# Reading side-chain swaps in a nanobody against a fibronectin type-III domain protein

The target is a fibronectin type-III domain-containing protein from Chondrichthyes.

Target sequence: HCYLTRLLFLHPEPPDTPTNVQLSVTSSTSLTVTFEEPLCVNSAIVTRYKVEWSCHKDFTPLCGVIIMHNLSTLNCPITGLLTGKEYYIRVSAANMKGWGAPQASTPPFAAPSSE

Starting nanobody, numbered sequentially along the chain: QVQLQESGGGLVAAGGSLRLSCAASGNISNIGTMGWYRQAPGKERELVASIRRDGGAYYADSVKGRFTISRDNAKNTVYLAMASLKPEDTAVYYCAANRYDPNIEYHFYGDGFNYWGQGTQVTVSS

Modelled complex:
């Protein structure tokens, strides 16, 4: 939801966090994150999402970043991962003003495994 | 299906040089980001270098200044020029790649590639 303190006279700001960021195991070497649009885009349309993953809770260093420009698909597979290794994932949205704050996935990490 | 074939591995004396090549083939029009990983016995696989289609390259700290990644987009081939080789560089070197997608940018610093080669052995003697 958008807070009323952002009235119609406000200038654009980066978007709020994506919502419903869900992490699932999709194979012995892959994870998939799904997500939904931010509740507030802060007076400018979302143009991109980025999905970041890391073996570390603080995301330092990152293992990779996927930047998605096609906004009709909010499903991001992450492949080529090591079976049994724990990865943390977060998603951010961007508009013309830049990247908003990231939202960590639920669960906050997962390890690829055989189903 | 995409196939990756490495070549150029072998035995070299410390301080020497090697050049690895990896060609992508199969039923694809273009390859996106390509990279090189290595795995020494008893160690986890690590990213050595990667390169995007636009030429943007990443290097692991342990190889900066000694290794150079380059690519030929027309041939879907990536190269790793390795100089000032050390015994610690001994490992199986794997080529890795993703398909190109105009709506997705891939930036890899570690695990995350879709396709993998069979590997080529590099052995650096002391």
């Amino acid at each position: 939801h958008c807070y009323l303190t952002r009235l119609l006279f406000l200038h654009p700001e980066p978007p709020d966090t994506p919502t419903n960021v869900q992490l699932s195991v999709t194979s012995s070497t892959s994870l998939t994150v799904t997500f939904e649009e931010p509740l507030c885009v802060n007076s400018a349309i979302v143009t991109r999402y980025k999905v970041e993953w890391s073996c570390h809770k603080d995301f330092t260093p990152l293992c990779g970043v996927i930047i998605m420009h096609n906004l009709s698909t909010l499903n991001c597979p992450i492949t080529g991962l090591l079976t049994g290794k724990e990865y943390y994932i977060r998603v951010s949205a961007a508009n013309m003003k830049g990247w908003g704050a990231p939202q960590a996935s639920t669960p906050p990490f997962a390890a690829p495994s055989s189903e | 299906q995409v196939q990756l074939q490495e070549s150029g591995g072998g035995l070299v004396a410390a301080g020497g040089s090697l050049r690895l090549s990896c060609a992508a083939s199969g039923n694809i029009s273009n390859i996106g980001t390509m990279g090189w990983y290595r795995q020494a016995p008893g160690k986890e696989r690590e990213l050595v270098a990667s390169i995007r289609r636009d030429g943007g390259a990443y290097y692991a700290d342990s190889v900066k200044g000694r290794f150079t990644i380059s690519r030929d987009n027309a041939k879907n081939t990536v190269y790793l020029a390795m100089a000032s080789l050390k015994p610690e560089d001994t490992a199986v070197y794997y080529c890795a790649a993703n398909r190109y997608d105009p709506n997705i940018e891939y930036h890899f610093y570690g695990d995350g590639f879709n396709y993998w080669g069979q590997g080529t052995q590099v052995t650096v003697s002391s």

All structures and effects described here are computed predictions, and none comes from a binding experiment.

## 1. N103S

Following N103S, the target is predicted to be bound worse than by the starting nanobody, our first working design. The binder's Asn103, in the CDR3 loop, makes a backbone hydrogen bond with target His69 and rests against target Asn70. The shorter serine may offer less contact, but the variant has no reliable pose in which to check. We keep Asn103.

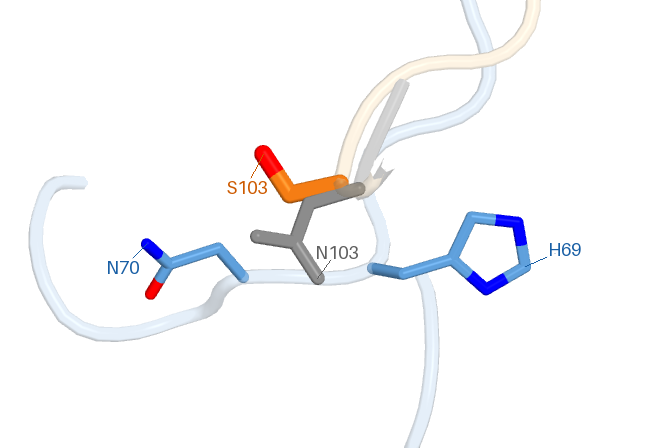
N103S beside target His69 and Asn70, with the old side chain gray, the new one orange and target residues blue. In every panel, a dashed line is a polar contact in that particular model; only those that persist from model to model count as bonds in the text.

## 2. E105L and D111P

Swapping in E105L and D111P gives a large predicted loss of affinity. The model cannot place this variant with confidence, so consider what is removed from CDR3. Glu105 lies against target Ile67 and His69, hydrogen-bonding to the backbone of the former and to the latter. Asp111 forms a salt bridge with target Lys85 and hydrogen-bonds to target Tyr87.

Neither replacement is charged, and proline also lacks a backbone NH. Either swap could be responsible, and both are dropped.

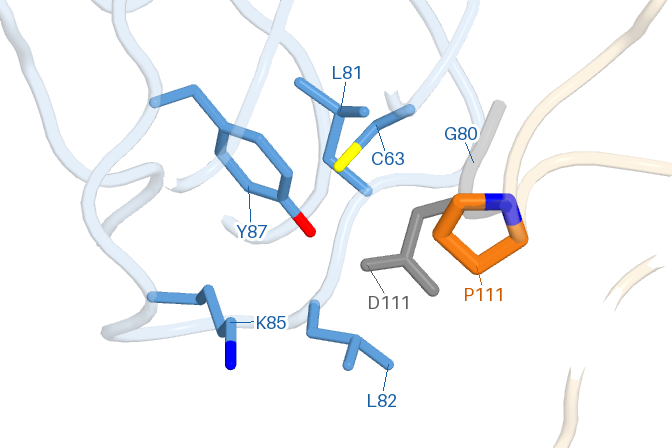
D111P among target Cys63, Gly80, Leu81, Leu82, Lys85 and Tyr87.

## 3. N103Q and G110Q

The N103Q, G110Q variant is predicted to be far less able to bind the target. Gly110 in CDR3 pairs its backbone with target Cys63, and a glutamine may crowd that close approach. The longer amide at 103 might also fit poorly against target Asn70. No dependable pose emerges to separate these ideas, and the working design stands.

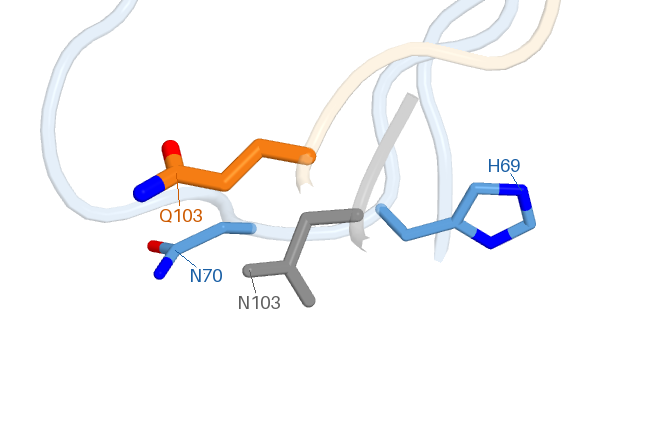
N103Q next to target His69 and Asn70.

## 4. N98Q and F108I

Applied to the working design, N98Q with F108I favors binding in the model. Both positions are in CDR3. Residue 98 has no steady target contact before or after, while Ile108 leans on target Trp53 as Phe108 did, so that contact does not need an aromatic ring. The binder's Asp111 loses touch with target Leu81. These contacts do not explain the gain, but the pair enters the working design.

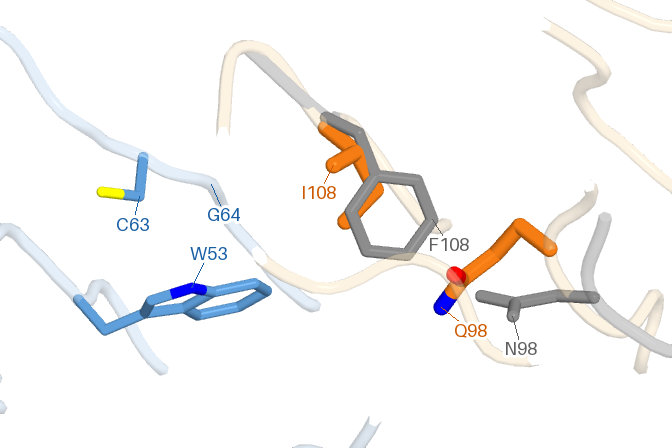
F108I and N98Q, with target Trp53, Cys63 and Gly64.

## 5. R99D and Y109F

The R99D, Y109F mutant should, by prediction, bind more avidly than the working design. Residue 99 in CDR3 reverses its charge but has no lasting target contact in either form. Phe109, lacking tyrosine's hydroxyl, keeps the backbone bond to target Cys63 and the packing on Leu62 and Cys63, and also covers Gly64.

Elsewhere, the binder's Gln98 gains a hydrogen bond to target Thr79, and His107 settles on target Ile67, while Ile108 leaves target Trp53. The benefit may come from this wider adjustment of the loop, and neither swap can be credited alone. Both are carried forward.

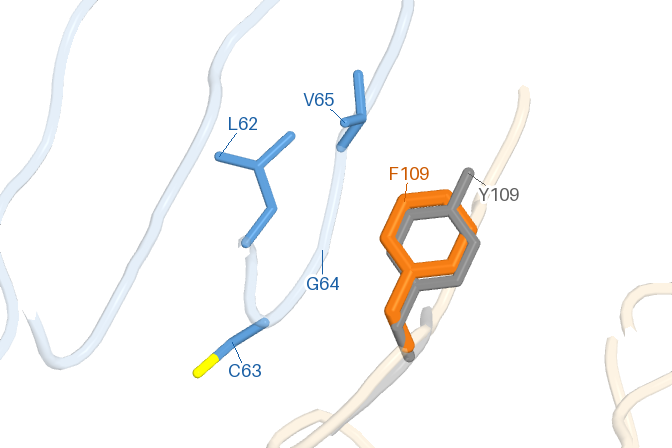
Y109F against target Leu62, Cys63, Gly64 and Val65.

## 6. D111F and F113M

With D111F and F113M, predicted engagement of the target wanes sharply. Phe111 keeps the backbone hydrogen bond to target Trp53 and still touches Leu82, but gives up the Lys85 salt bridge and all contact with Tyr87. The binder's Gln98 also loses its bond to target Thr79.

Residue 113 in CDR3 only grazes the target as either phenylalanine or methionine, making the missing carboxylate the likelier cause. We keep neither swap.

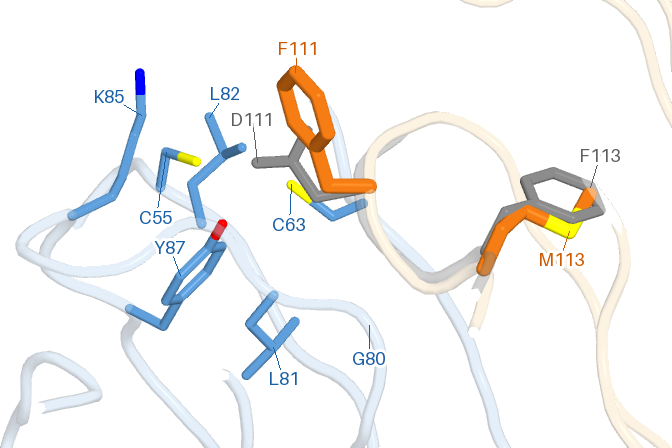
D111F and F113M, with target residues including Gly80, Leu82, Lys85 and Tyr87.

## 7. F109S and N114Y

After F109S and N114Y, the target is expected to be bound worse than by the working design. Ser109 retains the backbone bond to target Cys63 and adds a hydrogen bond to the Leu62 backbone, but the ring's packing is gone. In CDR3, Asn114 hydrogen-bonds to target Thr79 and the Gly80 backbone, whereas Tyr114 merely brushes them. The new bond apparently cannot repay these losses, and the pair is discarded.

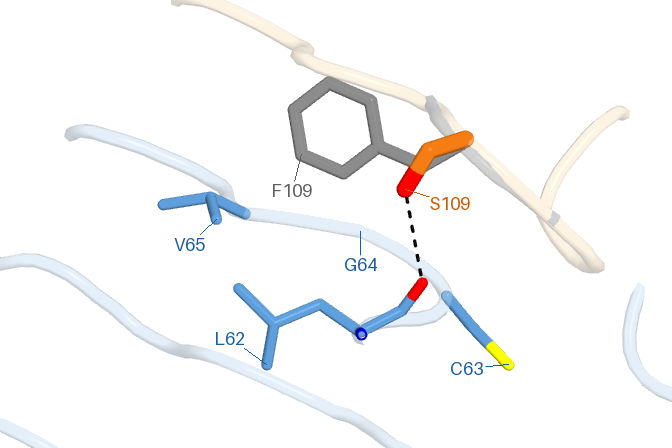
F109S alongside target Leu62, Cys63, Gly64 and Val65.

## 8. D111I

D111I gives a large loss of predicted affinity. Ile111 keeps the backbone bond to target Trp53 and nestles against Leu81 and Leu82, and the binder's Ile108 regains contact with Trp53. However, the salt bridge to target Lys85 and the hydrogen bond to Tyr87 disappear.

This single swap isolates position 111. It suggests that extra hydrophobic contact cannot replace a carboxylate matched to a lysine and a tyrosine hydroxyl. Asp111 stays.

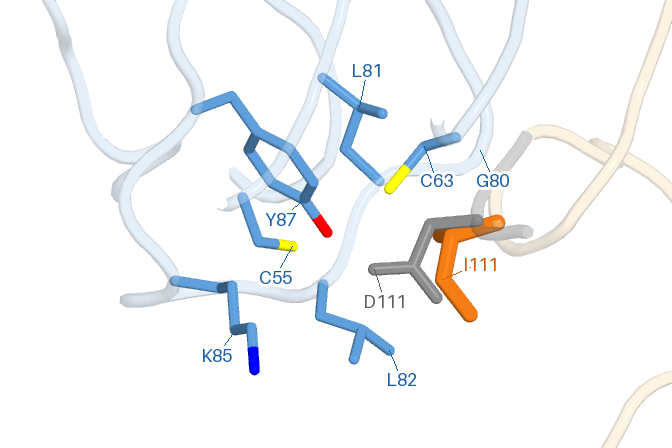
D111I surrounded by target residues including Leu81, Leu82, Lys85 and Tyr87.

## 9. D111I and F113Y

Combining D111I with F113Y is expected to leave the binder much less able to bind. The resulting pose is too uncertain to interpret. Phe113 only skims target Gly80, and giving it a hydroxyl does not rescue the loss already seen with D111I. The working design is unchanged.

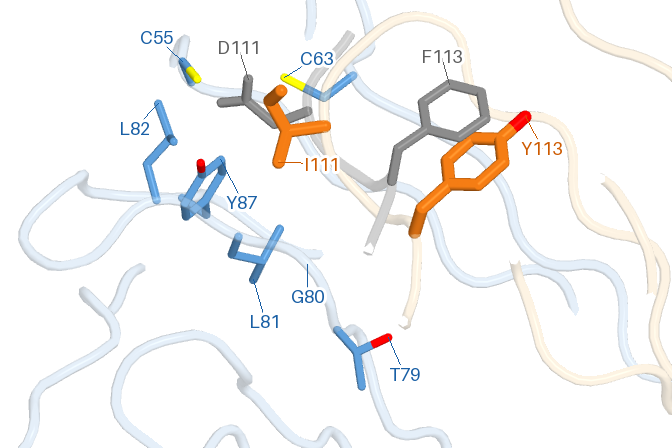
D111I and F113Y, with target residues including Thr79, Gly80, Leu82 and Tyr87.

## 10. G112K and N114H

Applied together, G112K and N114H strongly disfavor predicted binding. Gly112 in CDR3 makes a backbone hydrogen bond with target Gly80. A lysine may not fit there, or may resist a backbone shape that glycine adopts easily. His114 also replaces the amide that bonds to target Thr79 and Gly80. With no trustworthy pose, these remain possibilities, and both swaps are set aside.

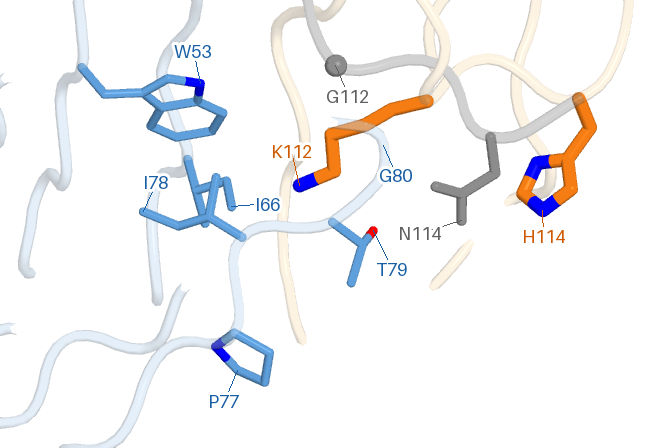
G112K and N114H, with target residues including Trp53, Ile78, Thr79 and Gly80.

## 11. N103S and F109Y

The N103S, F109Y mutant should bind about as well as the working design, according to the model. Ser103 keeps the backbone bond to target His69 but no longer touches Asn70. Tyr109 still covers target Leu62 and Cys63, though not Gly64, and the binder's His107 slips off target Ile67.

Either aromatic ring therefore seems acceptable at 109. Since N103S alone fares worse in design 1, its effect appears to depend on the surrounding sequence. We retain Asn103 and Phe109.

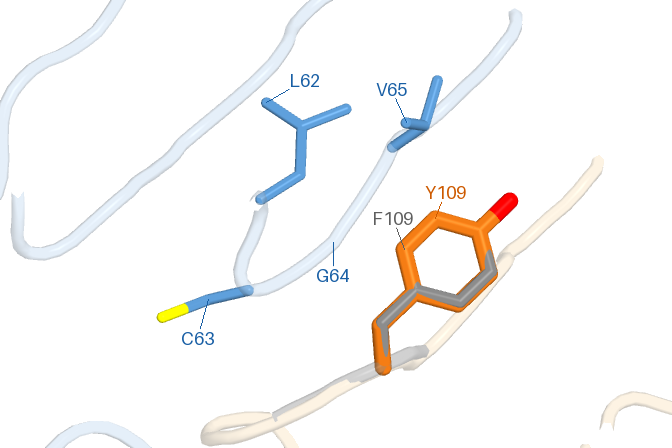
F109Y beside target Leu62, Cys63, Gly64 and Val65.

## 12. H107Y and N114K

With H107Y and N114K, predicted engagement persists roughly unchanged. Tyr107 in CDR3 does what histidine does, pairing its backbone with target Val65 and laying its ring on Ile67. Lys114 forfeits the hydrogen bonds to target Thr79 and Gly80, and the binder's Phe109 loses contact with target Gly64.

Unless Tyr107 compensates, the bonds from Asn114 are dispensable, which points toward the lost ring at 109 as the problem in design 7. Neither swap is adopted.

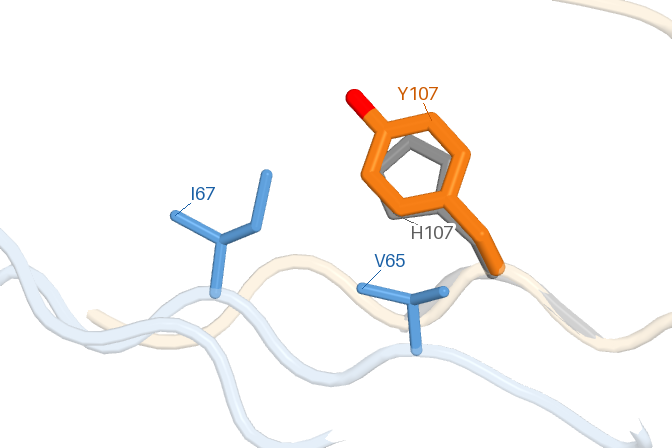
H107Y with target Val65 and Ile67.

## 13. E105I

Following E105I, the target is predicted to be bound far worse than by the working design, and no convincing pose is found. Isoleucine cannot make the side-chain hydrogen bond that Glu105 offers target His69, and its branching near the backbone might disturb the pairing with target Ile67. Together with design 2, this suggests that aliphatic residues suit the position poorly. Glu105 stays.

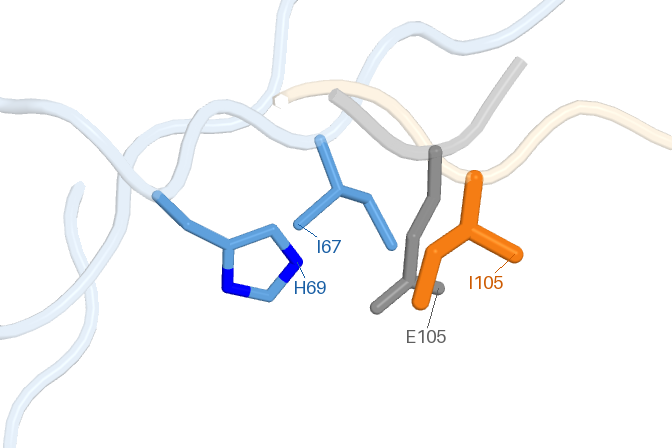
E105I laid onto the working design's pose, next to target Ile67 and His69.

## 14. T33V

T33V gives a gain in predicted affinity. Residue 33 lies in CDR1 and makes no steady target contact as threonine or valine. Meanwhile, the binder's Glu105 and His107 stop packing on target Ile67, and Glu105 loses its hydrogen bond to target His69, so that bond alone is unlikely to explain design 13.

The contacts do not account for the gain. Replacing a hydroxyl with a methyl may help the nanobody's own packing. Val33 joins the working design.

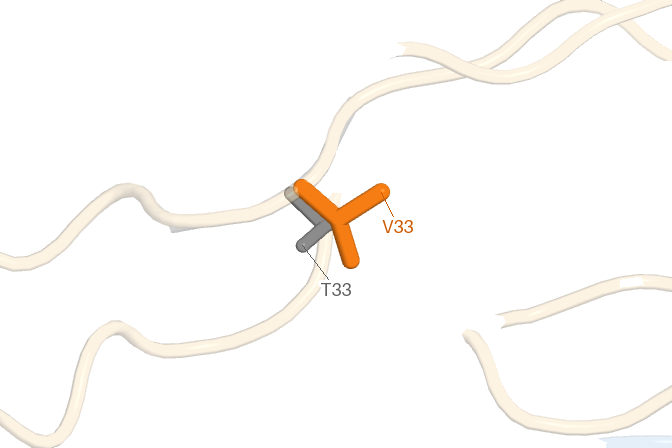
T33V, with no target residue close enough to be drawn.

## 15. G112H

The G112H variant is predicted to be far less able to bind the target, and its position on the target is unresolved. This swap isolates the glycine changed in design 10. For both histidine and lysine, the simplest inference is that a large side chain disrupts the close backbone approach to target Gly80. We keep Gly112.

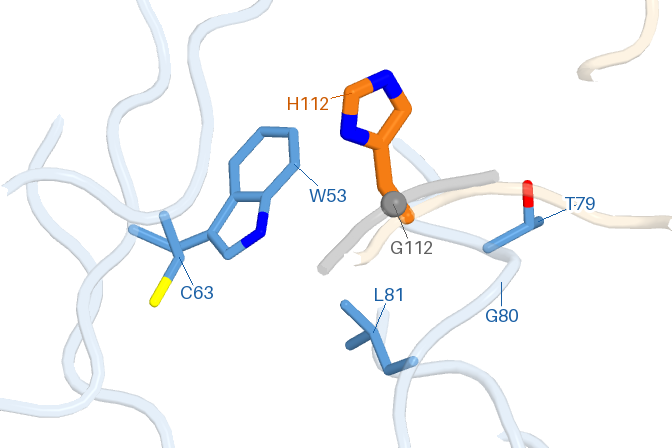
G112H near target Trp53, Cys63, Thr79, Gly80 and Leu81.

## What the predictions favor

Design 14 is the best overall, carrying T33V, N98Q, R99D, F108I and Y109F. Its modelled interface is confident, and it is predicted to bind far better than the starting nanobody.

Final sequence: QVQLQESGGGLVAAGGSLRLSCAASGNISNIGVMGWYRQAPGKERELVASIRRDGGAYYADSVKGRFTISRDNAKNTVYLAMASLKPEDTAVYYCAAQDYDPNIEYHIFGDGFNYWGQGTQVTVSS

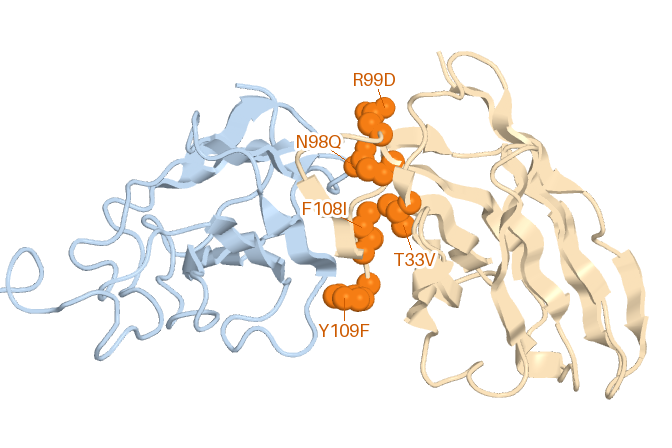
The final complex, with the target pale blue, the binder pale orange and the side chains that differ from the start as orange spheres.

The predictions favor a CDR3 that runs along the target's exposed backbone. Binder residues 103, 105, 107 and 109–110 hydrogen-bond to target His69, Ile67, Val65 and Cys63, respectively. Along this stretch, the binder's Ile104 and Tyr106 cover target Ile66, with Ile104 also reaching Met68, although neither position is varied here.

The clearest side-chain preferences are aspartate at 111, facing target Lys85 and Tyr87, glycine at 112, against target Gly80, and glutamate at 105, beside target His69. An aromatic ring at 109 appears to suit target Leu62 and Cys63. Glycine is the prudent choice at 110, though its only swap comes paired with another. Positions 107 and 114 seem more tolerant, and Val33 shows that a residue away from the interface can improve predicted binding.

The swaps to avoid, on these predictions, put hydrophobic residues at 111, aliphatic residues at 105, or bulky side chains in place of the glycines that meet the target's backbone.